Side-chain swaps in a nanobody designed against Avd

The target was the bacterial diversity-generating retroelement protein Avd: MPQNEDILTLSYDFLKSLVPILSKFPRDQKFLLADRMQTLTHDILDDFIGAYYTKDKAEKIARLKPANVKLERLRFAVRLSHDLKLLSNQHYGVISRKINEMGGSLGNWLKFLEGKMSSR

The starting nanobody was: QVQLVESGGGLVQAGGSLKVSCAASGRPLFMYAVAWFRQAPGKEREFVSGINVGDTTKYADSVKGRFTISRDNTKNTVSLQMDSLKPEDTAVYYCAASKFFARVISSPDGADYWGQGTQVTVSS

Predicted complex (target, then binder):
């Protein structure tokens, strides 16, 4: 398995990095995107923590597959926030790169657990 | 889900100090915005103080300069140090938490989880 602490550290740092960015979203009807991004990010980190501390392989997979779906929903929410001018080009780039890193680490973890990423 | 338990309430003389704490089980509080609310008999629950995940804080005007909110991630707690207490601070103090980690919770409808409350009584 790739380093589990790396995905937890990356995800926690990602969550904290969103605080100043999302705090600046306007409070009108666009505010729902900030709430959506917060809920998705929070629940993704919660899934990673749960899978990290679960010993059973099948249980780890069952926790991690929904996290993959949540990451894709988060990508969409981030893109929509950028298209609506709620994120600068710089913030969009940084956030997108961090989501890609999280997605890559999650994907490798699932491949390892499912036996698709054997040692070569 | 997160379970919140308040402690540290009690009876104190006006001008005194008291520290109330909110402990969490089931989930780490470092991922939650946390706030303190209070409710005196016959009154609506009112905002006292809040702290987000980035440690941005907010205080009700009536407690500014007297109350301090703090987070201790090692103990998985959020505490409210209450100095220069007045009889009007008498209330049940509630801890609240929200998944909206970037906000400072400032109204009851912004909270997802609540503790059971701890009584603070300030005698004159």
């Amino acid at each position: 398995m790739p380093q589990n602490e790396d995905i937890l550290t990356l995800s926690y740092d990602f969550l904290k990095s969103l605080v100043p960015i999302l705090s600046k979203f306007p409070r009108d009807q666009k505010f729902l995107l900030a709430d959506r991004m917060q809920t998705l990010t929070h629940d993704i980190l919660d899934d990673f923590i749960g899978a990290y501390y679960t010993k059973d392989k099948a249980e780890k997979i069952a926790r991690l597959k929904p996290a993959n779906v949540k990451l894709e929903r988060l990508r969409f929410a981030v893109r929509l926030s950028h298209d609506l001018k709620l994120l600068s080009n710089q913030h969009y780039g940084v956030i997108s790169r961090k989501i890609n890193e999280m997605g890559g680490s999650l994907g490798n973890w699932l491949k390892f657990l499912e036996g698709k990423m054997s040692s070569r | 889900q997160v379970q919140l338990v308040e402690s540290g309430g009690g009876l104190v003389q006006a001008g005194g100090s008291l520290k109330v704490s909110c402990a969490a089980s089931g989930r780490p509080l470092f991922m939650y915005a946390v706030a303190w609310f209070r409710q005196a008999p016959g009154k609506e629950r009112e905002f006292v103080s809040g702290i987000n995940v980035g440690d941005t804080t907010k205080y009700a005007d009536s407690v500014k300069g007297r109350f301090t909110i703090s987070r201790d991630n090692t103990k998985n707690t959020v505490s409210l140090q209450m100095d220069s207490l007045k009889p009007e601070d008498t209330a049940v103090y509630y801890c609240a938490a929200s998944k909206f980690f970037a906000r400072v919770i400032s109204s009851p409808d912004g909270a997802d989880y609540w503790g059971q409350g701890t009584q603070v009584t300030v005698s004159s």

The site lay on Avd's helices and combined a largely nonpolar patch (Y12, L15, L18, V19) with a more polar stretch (D35, Q38, H42, D43, D46). The nanobody's CDR1 loop met Avd's Y12, H42, L45 and D46, CDR2 reached V19, and CDR3 spanned both regions, with its F101 among Avd's L15, L18, V19, Q38 and T41. Residues are numbered sequentially along each chain, without an antibody numbering scheme.

All structures and outcomes here were computed rather than measured, with each swap judged by how a model rated the predicted interface. Every swap was in the nanobody, and each variant was compared with the parent sequence, meaning the best design up to that point.

The first swap, K99S in CDR3, decreased predicted affinity. The lysine had rested against Avd's H42 and formed a salt bridge with D43. Serine is too short and lacks the charge to do the same, which may explain the loss, although the model could not place this variant with confidence. Lysine was kept.

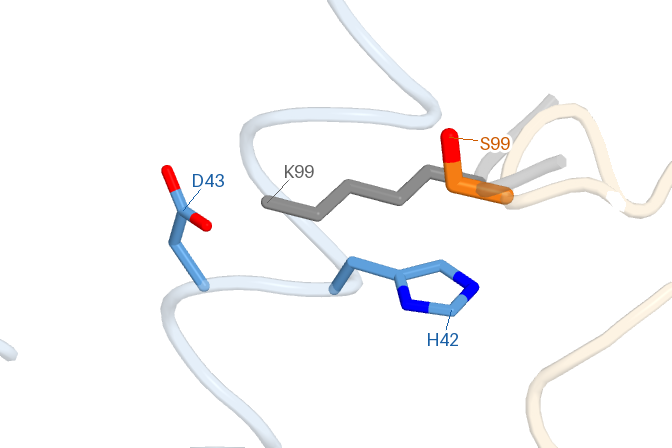
K99S beside Avd's H42 and D43, with the old side chain in gray, the new one in orange and target residues in blue. Dashes in these pictures mark polar contacts in a single prediction; the discussion ignores those that don't recur across predictions.

R103K, also in CDR3, left predicted affinity about the same. Arginine had lain against Avd's F31 and paired with D35. Lysine preserved the salt bridge but lost the F31 contact, while the nanobody's P28 picked up a contact with Avd's I49. Either positive side chain seemed acceptable here, and the parent sequence was unchanged.

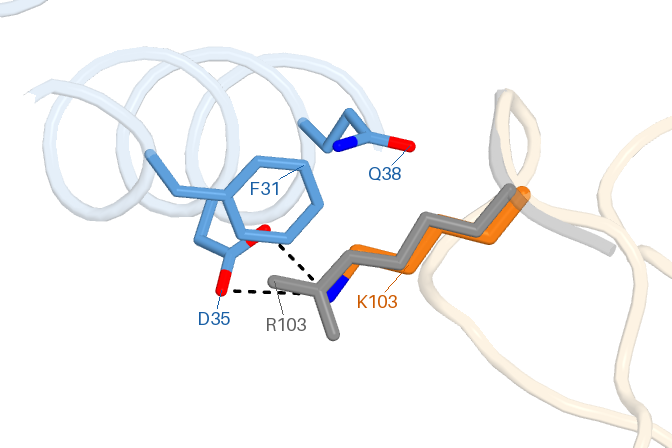
R103K with Avd's F31, D35 and Q38.

With F100D, the modelled interaction became much weaker. The phenylalanine ring in CDR3 had covered Avd's D35 and Q38. No reliable pose emerged for the variant, but aspartate would remove that broad surface and put a negative charge next to the target's D35, both plausible costs. The swap was dropped.

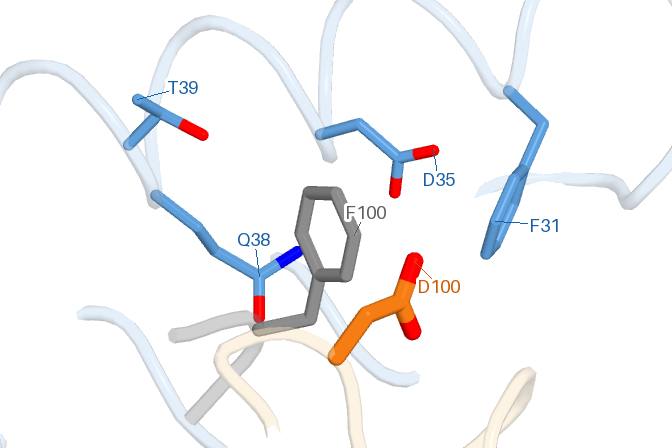
F100D laid onto the parent's pose, with Avd's F31, D35, Q38 and T39.

R103H came out level in the prediction and was not adopted. Histidine only grazed Avd's Q38, giving up both the F31 contact and the D35 salt bridge, and the nanobody's P28 again met Avd's I49. The salt bridge therefore appeared dispensable. A contact can look convincing in a structure and still add little, especially a charge pair that must compete with water.

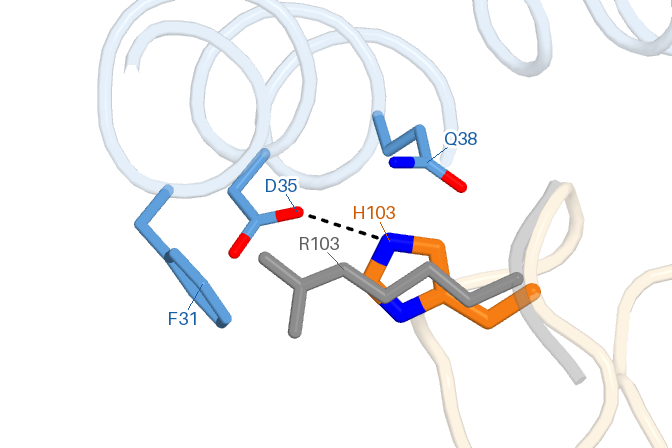
R103H with Avd's F31, D35 and Q38.

F100Y increased predicted affinity. Tyrosine held the ring's contacts with Avd's D35 and Q38 and extended them to T39, and the contact between the nanobody's P28 and Avd's I49 appeared here too. A ring tipped with a hydroxyl plausibly suited this polar surface, though no new hydrogen bond was seen. This variant became the parent sequence.

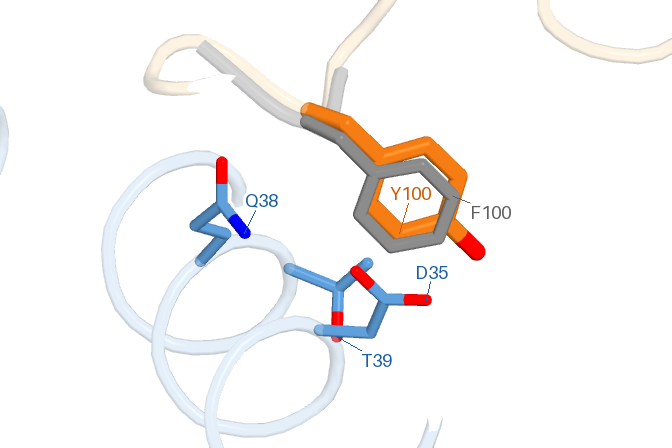
F100Y with Avd's D35, Q38 and T39.

Farther along CDR3, D112H came out ahead in the prediction. Neither aspartate nor histidine made a steady contact with Avd, and the nanobody's P28 lost its contact with the target's I49, so the contacts did not explain the gain. An effect on loop shape or overall charge was possible. H112 joined Y100 in the parent sequence.

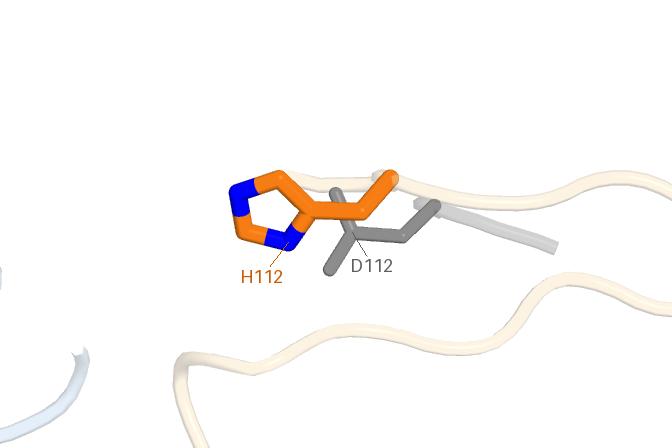
D112H, with no target residue close enough to be drawn.

In CDR1, R27S made little difference to the modelled interaction. Arginine had leaned on Avd's D46 and formed a salt bridge with it, whereas serine scarcely reached that residue. As at position 103, a charge pair could apparently be removed at little cost. The parent sequence retained R27.

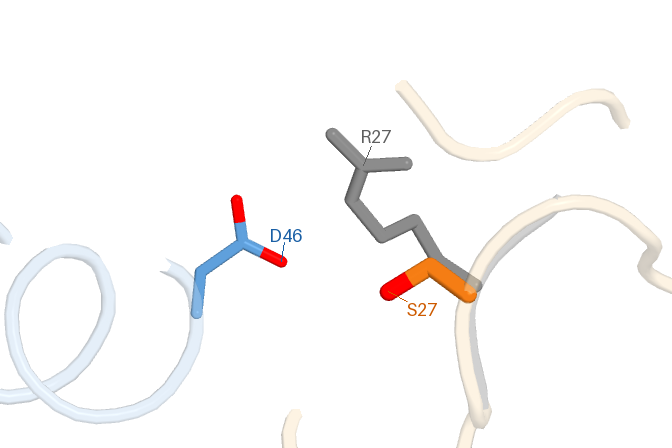
R27S with Avd's D46.

The Y100N variant was expected to be a much weaker binder and was set aside. Asparagine touched Avd's D35 and made a hydrogen bond to it, but lost the tyrosine's contacts with Q38 and T39. Since asparagine is neutral, charge repulsion could not account for this result. Taken with the aspartate variant, it suggested that position 100 needed the broad face of a ring, for which one hydrogen bond was a poor substitute.

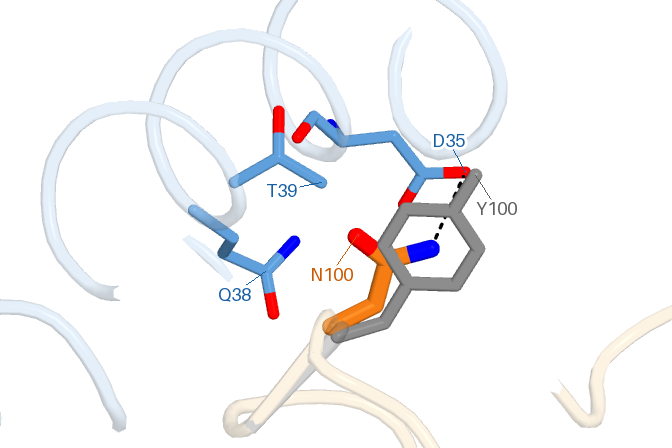
Y100N with Avd's D35, Q38 and T39.

G54Y, in CDR2, fell far behind in the prediction. Glycine had made only a glancing contact with Avd's V19, and the tyrosine variant had no dependable placement. A large ring may have been more than the space beside that helix could hold. The parent sequence stayed as it was.

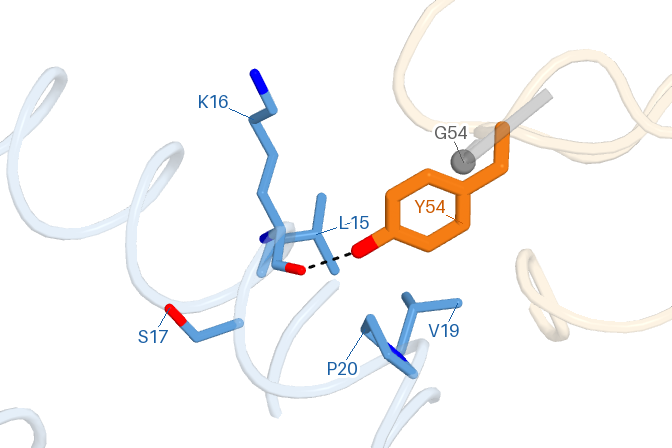
G54Y with Avd's L15, K16, S17, V19 and P20.

Combining Y100S, F101W and A102T sharply decreased predicted affinity. These swaps altered the center of CDR3, where Y100 had covered Avd's D35, Q38 and T39, F101 had filled the patch around L15, L18 and V19, and A102 had touched V19. The backbones of the nanobody's residues 101 and 102 had also hydrogen bonded to Avd's Q38. Losing the ring at 100 might have been enough, and the two larger neighbors might have added crowding, but the pose was uncertain and their effects could not be separated. None was kept.

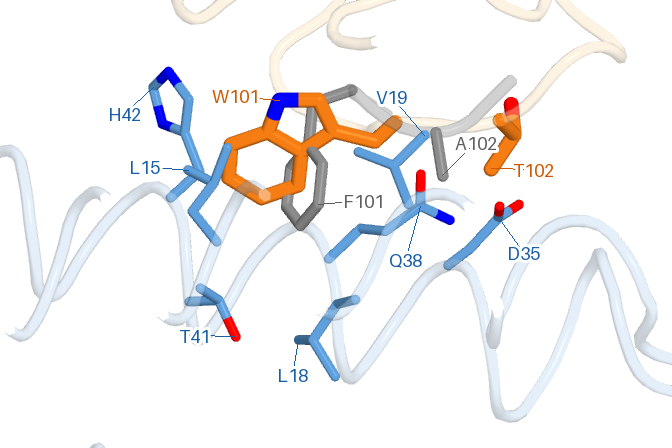
F101W and A102T laid onto the parent's pose, with Avd's L15, L18, V19, D35, Q38, T41 and H42.

Together, M31I, G54V and V104I strengthened the modelled interaction. In CDR1, isoleucine kept methionine's contacts with Avd's H42, L45 and D46, added I49, and made a backbone hydrogen bond to H42. In CDR2, valine settled against Avd's K16 and V19, where glycine had offered almost nothing. Position 104 had no steady target contact before or after, and the nanobody's A102 lost a backbone hydrogen bond to Avd's S23.

Closer packing by medium-sized nonpolar side chains was a reasonable explanation, though no single swap could be credited. The result also showed that position 54 could accept more than glycine, despite the outcome with tyrosine. All three swaps passed into the parent sequence.

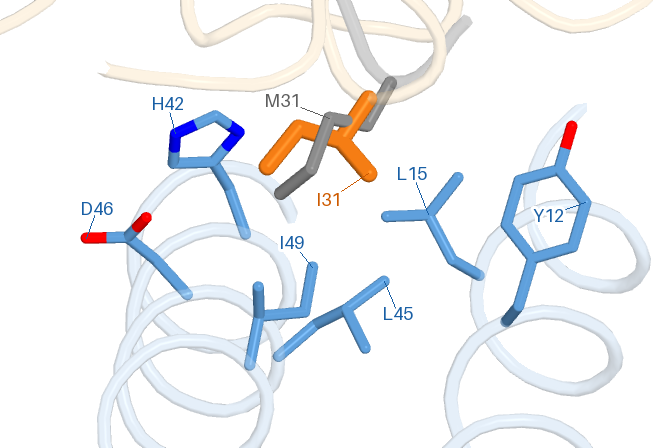
M31I with Avd's Y12, L15, H42, L45, D46 and I49.

The combination of R27Y, F30D and K99R was expected to hurt greatly and was discarded. In the parent, R27 had paired with Avd's D46 while sitting near the like-charged R63, F30 had rested on Y12, and K99 had contacted H42 and D43. Replacing the ring at 30 with a charge was a likely cost, and arginine at 99 might have fitted differently despite keeping the positive charge. With no trustworthy pose, the cause remained open.

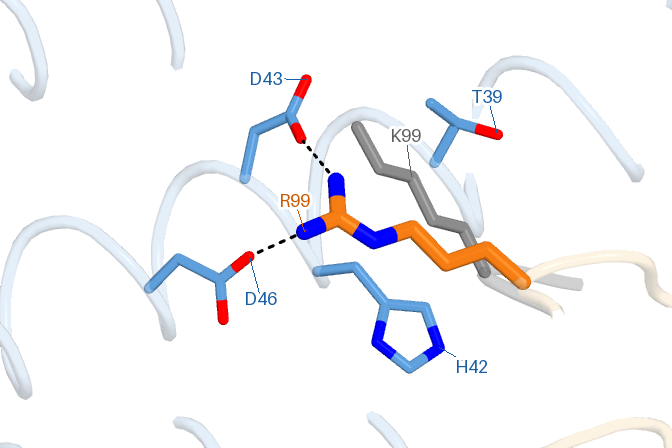
K99R with Avd's T39, H42, D43 and D46.

R27N, Y100Q and A102R together also made the modelled interaction far weaker, and the parent sequence stood. The variant removed the arginine that had paired with Avd's D46 and the ring that had covered D35, Q38 and T39. It also put a long charged side chain where alanine had sat against the target's V19. The model found no convincing arrangement, but the earlier single swaps made position 100 a likelier cause than position 27, and crowding at 102 may have contributed.

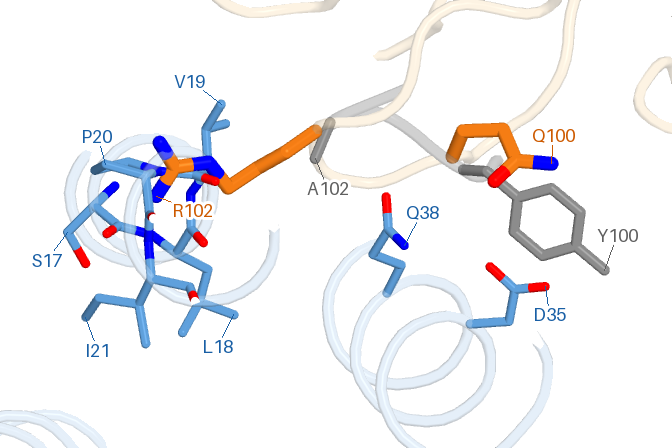
A102R and Y100Q laid onto the parent's pose, with Avd's S17, L18, V19, P20, I21, D35 and Q38.

N52M in CDR2 came out behind in the prediction. Both side chains only brushed Avd's V19. Elsewhere, the nanobody's V53, K99 and A102 gained contacts with Avd's Y12, T39 and Q38, respectively, so the contacts gave no clear reason for the decline. Asparagine, which may have helped shape the loop, was retained.

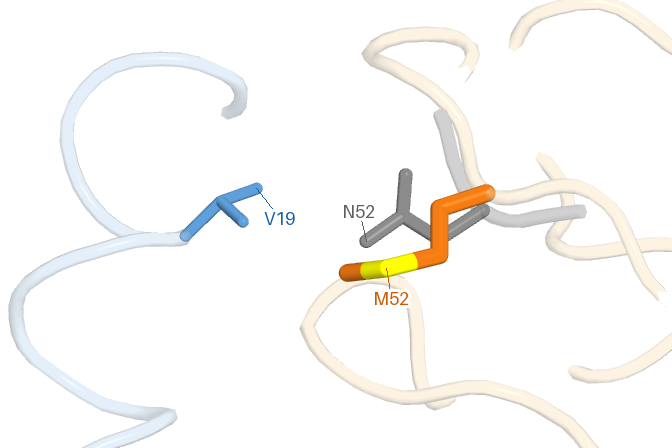
N52M with Avd's V19.

Predicted affinity decreased with V54P. Proline still met Avd's K16 but lost V19, although the neighboring nanobody residue V53 gained a contact with Avd's Y12. Proline's ring restricts the backbone and probably could not present the same surface to the helix. Valine stayed in the parent sequence.

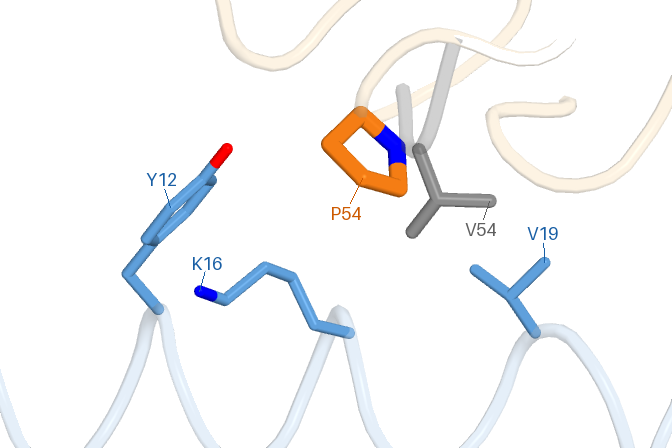
V54P with Avd's Y12, K16 and V19.

The I31V variant was expected to be a weaker binder. Valine kept contact with Avd's H42 and L45 and gained Y12, but lost D46, I49 and the backbone hydrogen bond to H42. The side chains differ by only one carbon, so isoleucine's extra reach appeared to matter for seating CDR1 along this helix. Isoleucine was kept.

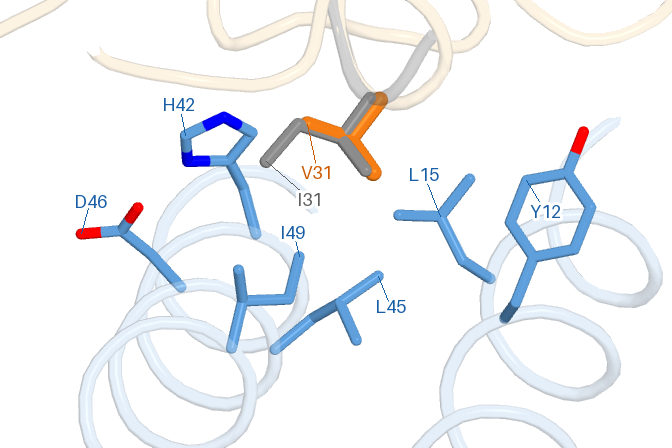
I31V with Avd's Y12, L15, H42, L45, D46 and I49.

With I31N, K99R and A102M combined, predicted affinity dropped steeply. Asparagine brought a polar group to the position that had reached Avd's L45 and I49, arginine replaced the lysine paired with D43, and methionine added bulk beside V19. Any of these could have disturbed the interface, and the complex was too uncertain to tell them apart. The variant was not carried forward.

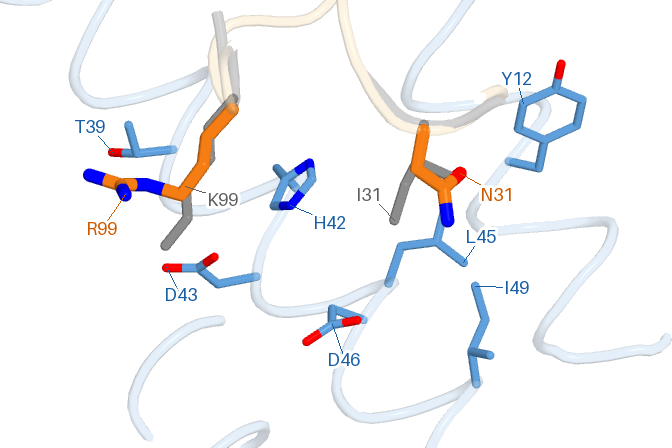
K99R and I31N laid onto the parent's pose, with Avd's Y12, T39, H42, D43, L45, D46 and I49.

The best design overall carried M31I, G54V, F100Y, V104I and D112H. It had a confidently modelled interface and was predicted to be a much stronger binder than the starting nanobody.

Its sequence was: QVQLVESGGGLVQAGGSLKVSCAASGRPLFIYAVAWFRQAPGKEREFVSGINVVDTTKYADSVKGRFTISRDNTKNTVSLQMDSLKPEDTAVYYCAASKYFARIISSPDGAHYWGQGTQVTVSS

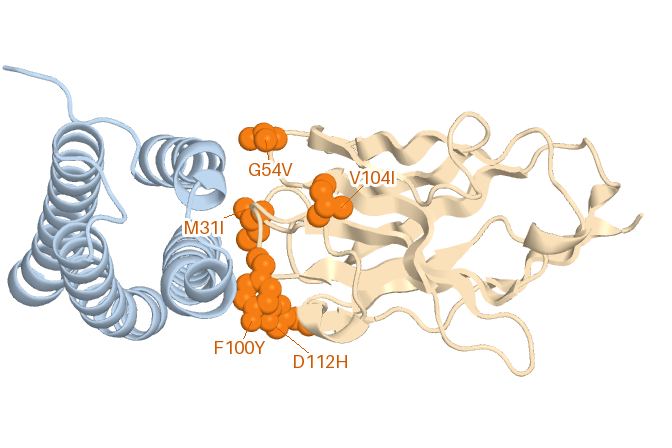
The final complex, with Avd in pale blue, the nanobody in pale orange and side chains that differ from the start as orange spheres.

Against this target, the predictions favored an aromatic ring at nanobody position 100, preferably tyrosine, across Avd's D35, Q38 and T39. They favored isoleucine at 31 along the target's H42, L45, D46 and I49, a compact valine at 54 against K16 and V19, and lysine at 99 paired with D43. Histidine was preferred to aspartate at 112 for reasons the contacts did not reveal. The nanobody's F101 filled the nonpolar patch, with A102 beside it and F30 on Avd's Y12, but these three were changed only in combinations, so their individual requirements were less certain.

The salt bridges from nanobody positions 27 and 103 appeared optional. The predictions argued against small polar or acidic side chains at 100, serine at 99, tyrosine or proline at 54, methionine at 52 and a shorter side chain at 31. On the whole, they favored side chains sized to lie closely along Avd's helices, including where the target's surface was polar.